Target, the KH-like domain of the GTPase Der from Bacillus thuringiensis: IRIQTNVLNDVIMDAVAMNPTPTHNGSRLKIFYATQVAVKPPTFVVFVNDPELLHFSYERFLKNRLRESFGFVGTPIHIIARARD

Starting nanobody, numbered sequentially along the chain: QVQLVESGGALVQPGGSLRLSCAASGFTVNDYTMRWYRQAPGKEREWVAAIIRYTDITTYEDSVKGRFTISRDDARNTVYLQMNSLKPEDTAVYYCAASGPKFVYDADDLLKRFHWGQGTQVTVSS

Computed backbone of the complex, before any changes:
Amino acid sequence: IRIQTNVLNDVIMDAVAMNPTPTHNGSRLKIFYATQVAVKPPTFVVFVNDPELLHFSYERFLKNRLRESFGFVGTPIHIIARARD
Amino acid sequence: QVQLVESGGALVQPGGSLRLSCAASGFTVNDYTMRWYRQAPGKEREWVAAIIRYTDITTYEDSVKGRFTISRDDARNTVYLQMNSLKPEDTAVYYCAASGPKFVYDADDLLKRFHWGQGTQVTVSS
Repeated sequence: IRIQTNVLNDVIMDAVAMNPTPTHNGSRLKIFYATQVAVKPPTFVVFVNDPELLHFSYERFLKNRLRESFGFVGTPIHIIARARD
Repeated sequence: QVQLVESGGALVQPGGSLRLSCAASGFTVNDYTMRWYRQAPGKEREWVAAIIRYTDITTYEDSVKGRFTISRDDARNTVYLQMNSLKPEDTAVYYCAASGPKFVYDADDLLKRFHWGQGTQVTVSS
């Protein structure tokens, strides 16, 4: 299934509201927006301030929110972090 | 002028049910992601549930899943929180919140950008 970009971003904003993004060495992960780039498997690019700040635990949290919100339970989900220039 | 007014808070016994209402004016509820938060005495305000704008997608905090249901009534411009199987730990002031189309970058600014109601008290006690 392909998710509309505005709906995807609302769900991600909700996830950040539920569980604040992590900090490392005084820097907080900021997620600027996300987009879906593939459907089999569902693959999402999240544009962030620093891809190194997207730790495995927060990535897993985001995957679980996407699974619950969009019905991908039991489906591998890929998240790719990219820096915004 | 944007305004949110919560109602329906009451004293209920454990195992009881309660429906909270959040009446909106100055905007259409379907244009905003609508949320419920709660704050127990001495604790930080915590997220409870959300219904995503333009969709029927709902999300819930783990401790309330299966017990609470968020819903939206476009005709009344009102959001509800149906709370079943209430427990003493559900005791809190419940707040309705709305966020519009602007994407917010981090949690420190997120809650400041929401439109908030004044809250309604829910007490679950024998």

All structures and binding changes described here were predicted by computation, and none was measured.

## Mutant 1: T33E, T59Y

The predicted affinity of T33E/T59Y, set against the starting template, came out equally poor. An acid in CDR1 and an aromatic ring in CDR2 left the nanobody still without a reliable placement on the target, so there were no contacts to interpret. Neither mutation was kept.

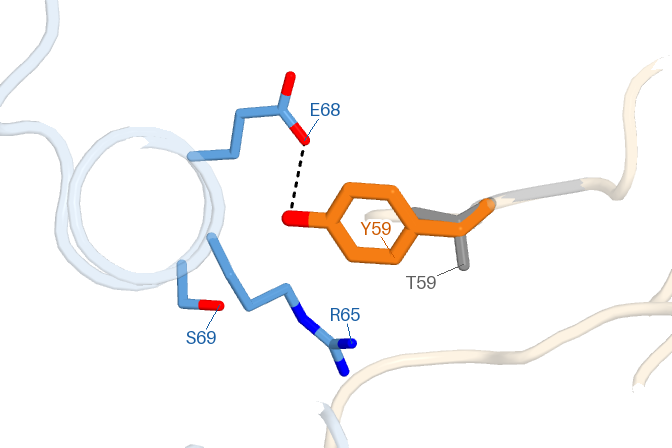
T59Y, with the old binder laid onto the new pose, the old side chain in gray, the new one in orange, and target Arg65, Glu68 and Ser69 in blue. Dashes in these pictures mark polar contacts in a single prediction; the description keeps to bonds found in a majority of the models.

## Mutant 2: R35F, A107W

For R35F/A107W, the modelled strength of binding grew. A defined pose emerged, with Phe35 in CDR1 against the target's helical Met13, Asp14 and Ala17, and Trp107 in CDR3 against target Val16 and Pro20. Added nonpolar contact probably helped, though neither mutation was tested alone. This mutant became the template.

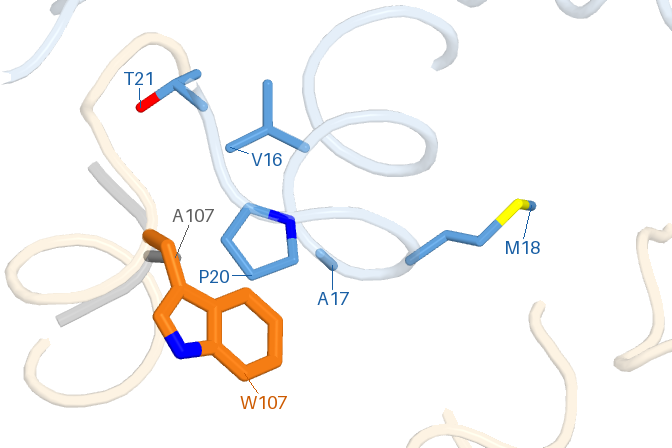
A107W beside target Val16, Ala17, Met18, Pro20 and Thr21.

## Mutant 3: T33S

T33S left the predicted hold on the target neither tighter nor looser. The binder shifted, and the hydroxyl at position 33 switched its hydrogen bond from target Asp10 to Asp14. Binder Arg53 gained a salt bridge to Asp14, while binder Thr59 lost its hydrogen bond there. The exchanges apparently balanced, and the template stayed.

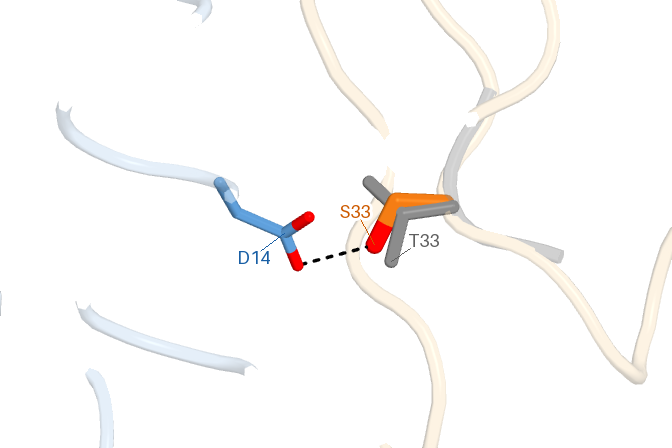
T33S beside target Asp14, with the old binder laid onto the new pose.

## Mutant 4: F35R, F103K

Predicted affinity for F35R/F103K stayed about the same. Arg35 traded the phenyl ring's helix packing for a salt bridge with target Asp14, plausibly an even exchange. In CDR3, Phe103 had only grazed target Asp10, and Lys103 found no lasting partner. Neither mutation was carried forward.

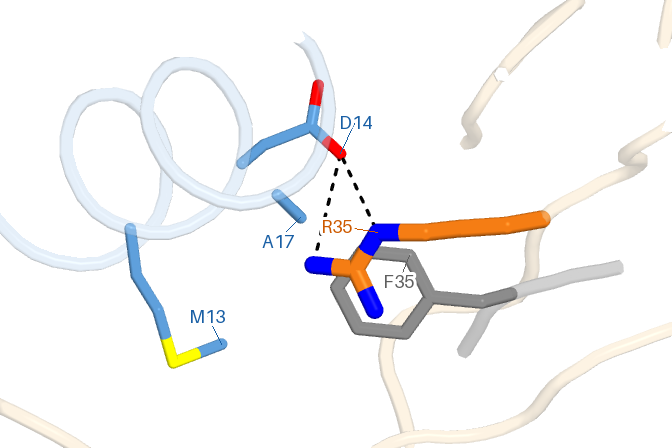
F35R beside target Met13, Asp14 and Ala17.

## Mutant 5: F35R, V104I

The computed affinity of F35R/V104I came out behind the template's. Phe35 had rested on the target helix and Val104 on target Phe32, but the mutant could not be placed reliably, leaving no new contacts to explain the loss. Since Arg35 had been tolerated in mutant 4, its surroundings seemed to matter. The template was retained.

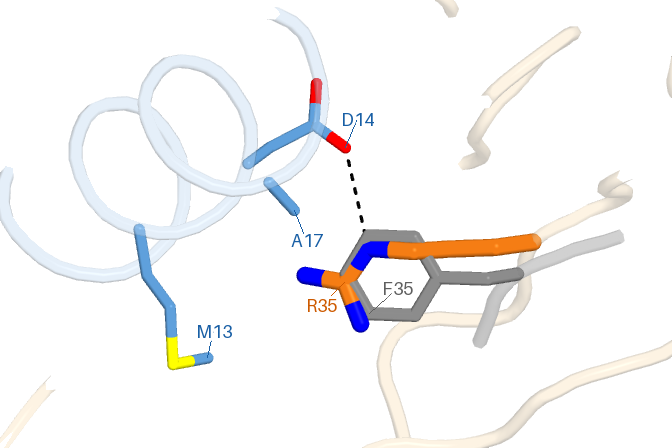
F35R with target Met13, Asp14 and Ala17.

## Mutant 6: F103K, W107A

For F103K/W107A, the predicted strength of binding persisted. In a shifted pose, Ala107 met target Thr21 in place of Val16 and Pro20, and Lys103 brushed target Asn6. Binder Thr33 and Arg53 gained a hydrogen bond and a salt bridge, respectively, to target Asp14, perhaps offsetting the lost indole packing. The template did not change.

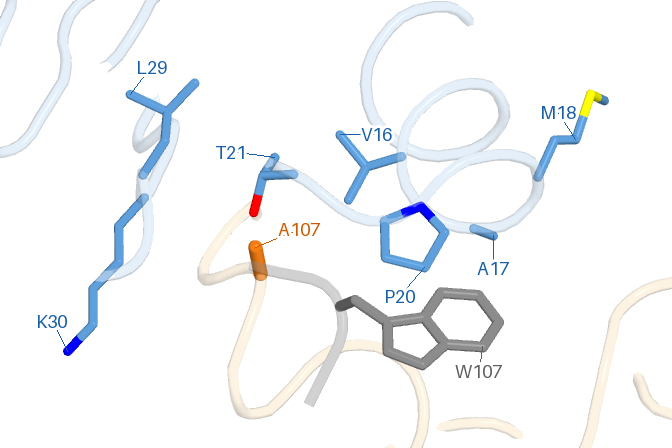
W107A amid target residues including Val16, Pro20 and Thr21.

## Mutant 7: T33S, F35R, V104I

T33S/F35R/V104I made the modelled hold on the target far tighter. Ser33 kept threonine's hydrogen bond to target Asp10 and lay against that residue, while Arg35 formed a salt bridge with target Asp14. Framework Trp47 settled onto target Asp14 and Ala17, whereas Ile104 only skimmed target Phe32.

This mutant differed from mutant 5 only by T33S, which had been neutral alone, so the benefit depended on the combination. Possibly the smaller serine helped CDR1 fit against the two aspartates, one helical turn apart. All three mutations entered the template.

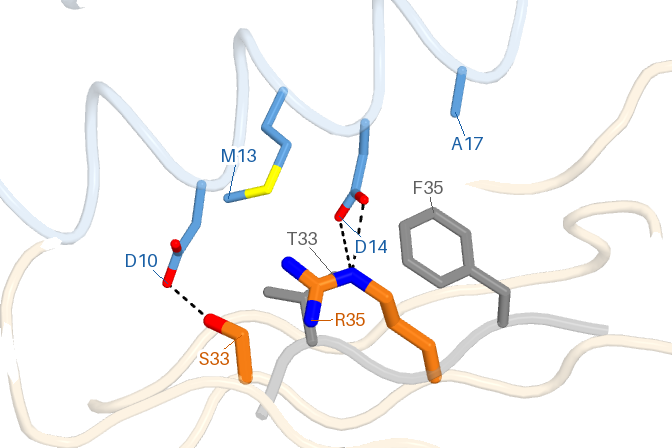
F35R and T33S beside target Asp10, Met13, Asp14 and Ala17.

## Mutant 8: S33N, L111R

Predicted affinity for S33N/L111R went down sharply. Asn33 lost the hydrogen bond to target Asp10. In CDR3, where Leu111 had made no stable contact, Arg111 hydrogen-bonded to the backbone of target Ala17 and Met18. The pose moved, however, and binder Arg35 and Trp47 lost their packing against target Asp14. The new bonds apparently could not repay that disruption, and both mutations were dropped.

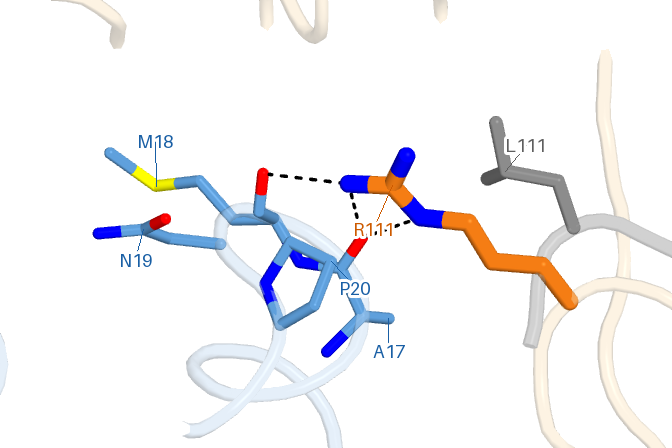
L111R beside target Ala17, Met18, Asn19 and Pro20, with the old binder laid onto the new pose.

## Mutant 9: I52Y, Y54Q

The predicted affinity of I52Y/Y54Q came out far ahead of the template's. In CDR2, Tyr52 preserved isoleucine's contacts with target Val7, Asp10 and Val11, and also reached Asp14 with a hydrogen bond. A ring tipped with a hydroxyl seemed well suited to this partly greasy, partly acidic patch.

Gln54 gave up tyrosine's faint contacts with target Gln4, Asn6 and Val7, and binder Arg35 gained a salt bridge to target Asp10. The contacts pointed toward Tyr52, but the mutations were never separated. Both joined the template.

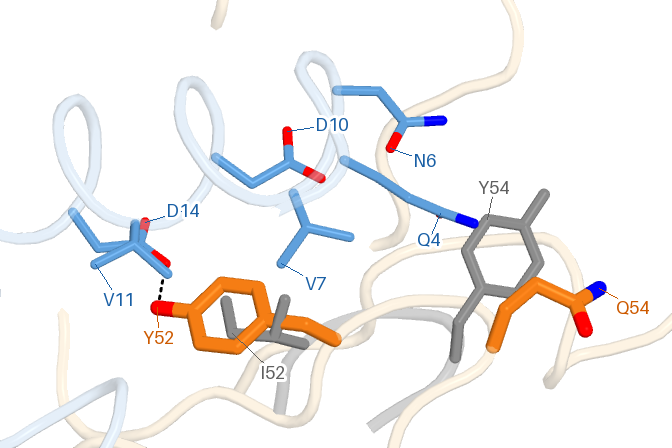
I52Y and Y54Q beside target Gln4, Asn6, Val7, Asp10, Val11 and Asp14.

## Mutant 10: Y105I

For Y105I, the computed strength of binding held steady. Tyr105 in CDR3 had scarcely reached target Phe32, whereas Ile105 nestled against target Val16 and Ile31 and made a main-chain hydrogen bond with the latter. Binder Asp108 lost its salt bridge to target Lys30, which may have cancelled the gain. The template kept Tyr105.

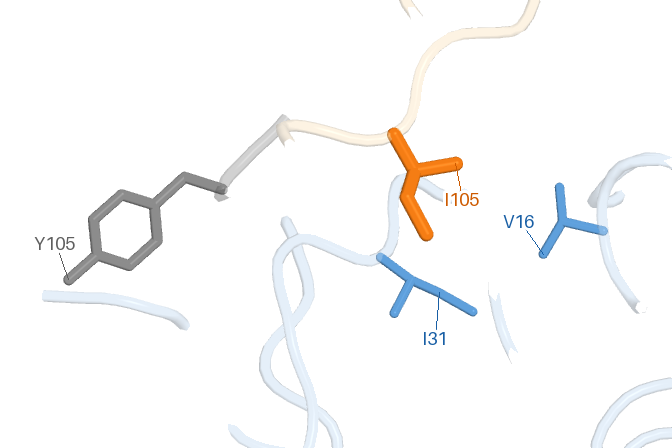
Y105I beside target Val16 and Ile31, with the old binder laid onto the new pose.

## Mutant 11: F103K

With F103K, the expected hold on the target was essentially unchanged. In this template Phe103 leaned on target Tyr33, while Lys103 had no consistent contact. Binder Asp106 gained a salt bridge to target Arg84 as binder Asp108 lost its own to target Lys30, suggesting that CDR3 could compensate by changing partners. The mutation was set aside.

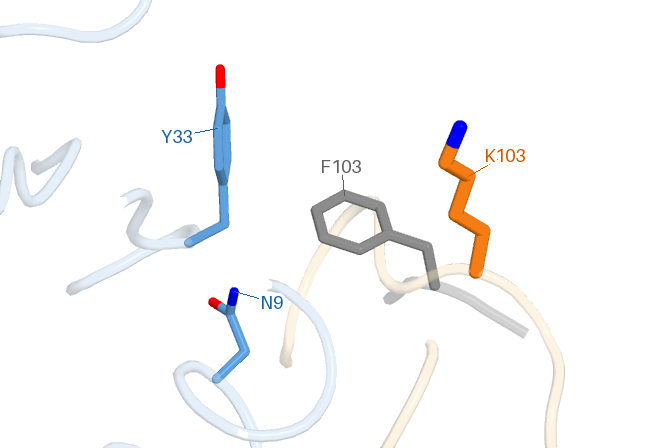
F103K beside target Asn9 and Tyr33.

## Mutant 12: P101A, F103K

Predicted affinity for P101A/F103K stayed level. Ala101 lightly touched target Asn6 and Asp10, where proline had lacked a regular partner, and Lys103 took over the packing against target Tyr33. Neither the proline's rigidity nor the phenyl ring appeared essential to CDR3. The template stood.

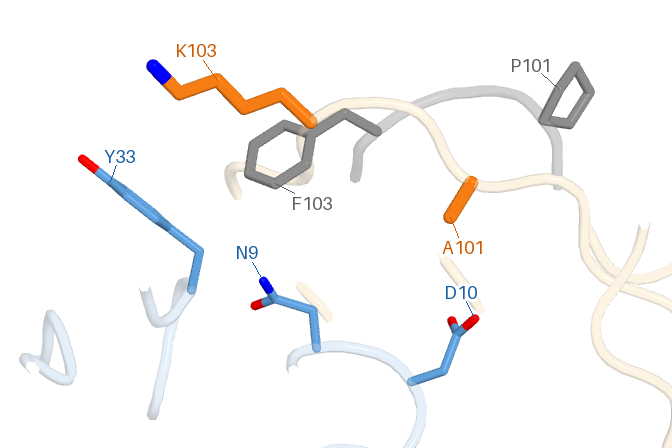
F103K and P101A beside target Asn9, Asp10 and Tyr33.

## Mutant 13: S33T, F103K

The modelled affinity of S33T/F103K came out even with the template's. Thr33 reproduced serine's hydrogen bond and packing with target Asp10, while position 103 moved from target Tyr33 to Asn6. Serine's earlier advantage therefore seemed specific to its background, since the extra methyl group was tolerated here. Neither mutation was adopted.

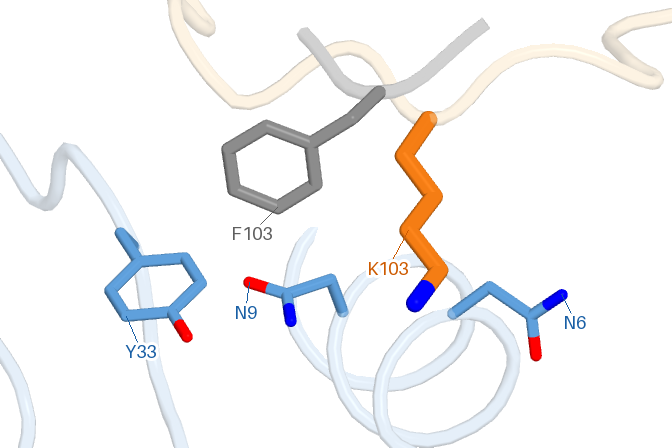
F103K beside target Asn6, Asn9 and Tyr33.

## Mutant 14: W107M

For W107M, the predicted strength of binding grew. Trp107 had lain against target Ile12, Met13, Val16 and Ile31. Met107 exchanged Val16 for Asn9 in that set and formed a backbone-to-backbone hydrogen bond with target Phe32. Binder Tyr105 also gained a backbone hydrogen bond to target Arg84. The slimmer, flexible side chain probably let CDR3 approach the target strand while still covering the hydrophobic patch. The mutation was kept.

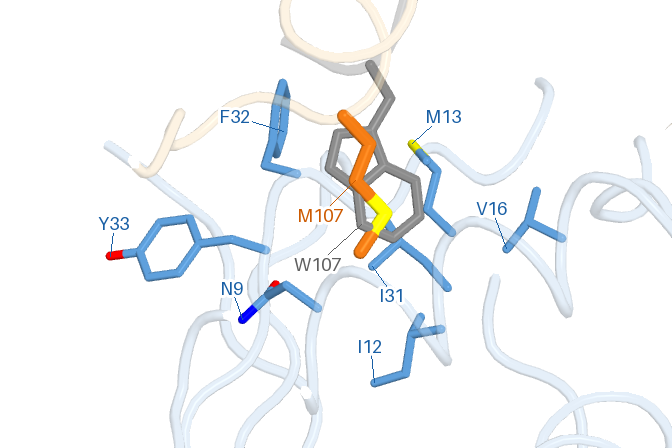
W107M amid target Asn9, Ile12, Met13, Val16, Ile31, Phe32 and Tyr33.

## The final design

Mutant 14 was the best design overall, with a confidently modelled interface and far better predicted binding than the start. Its net mutations were T33S, I52Y, Y54Q, V104I and A107M, position 35 having returned to arginine.

Final sequence: QVQLVESGGALVQPGGSLRLSCAASGFTVNDYSMRWYRQAPGKEREWVAAIYRQTDITTYEDSVKGRFTISRDDARNTVYLQMNSLKPEDTAVYYCAASGPKFIYDMDDLLKRFHWGQGTQVTVSS

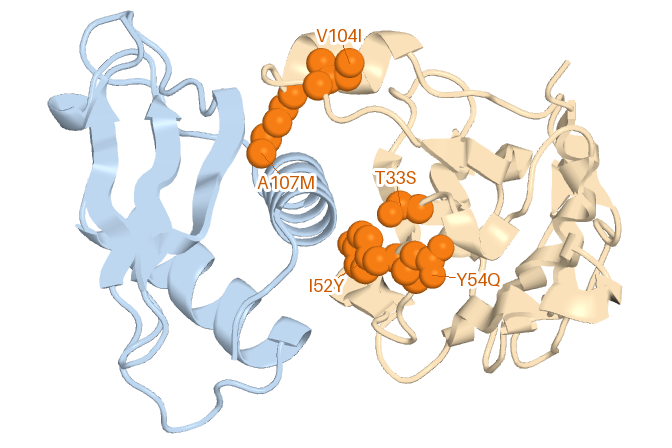
The whole final complex, with the target in pale blue, the binder in pale orange, and side chains that differ from the start as orange spheres.

## What the target wanted

The predictions favored a binder that engaged target Asp10 and Asp14 together. This took a small hydroxyl side chain at binder position 33, arginine at 35 pairing with both acids, and tyrosine at 52, introduced alongside Gln54, to combine packing with a hydrogen bond. Binder Arg53 added a salt bridge to Asp10. In the framework, Trp47 covered target Ala17 and Met18, while Asp62 and Lys65 paired with target Arg65 and Glu68, respectively.

In CDR3, the predictions preferred flexible, hydrophobic methionine over tryptophan at 107, against target Ile12, Met13 and Ile31, with binder Asp106 and Asp108 meeting target Lys30. Binder positions 101, 103 and 105 tolerated the replacements tried without benefit.

The combinations to avoid were Asn33 with Arg111, which shifted the binder on the acidic helix, and Arg35 with Ile104 while Thr33 and the original CDR2 remained. Overall, the predictions favored new contacts that left the grip on the two target aspartates intact.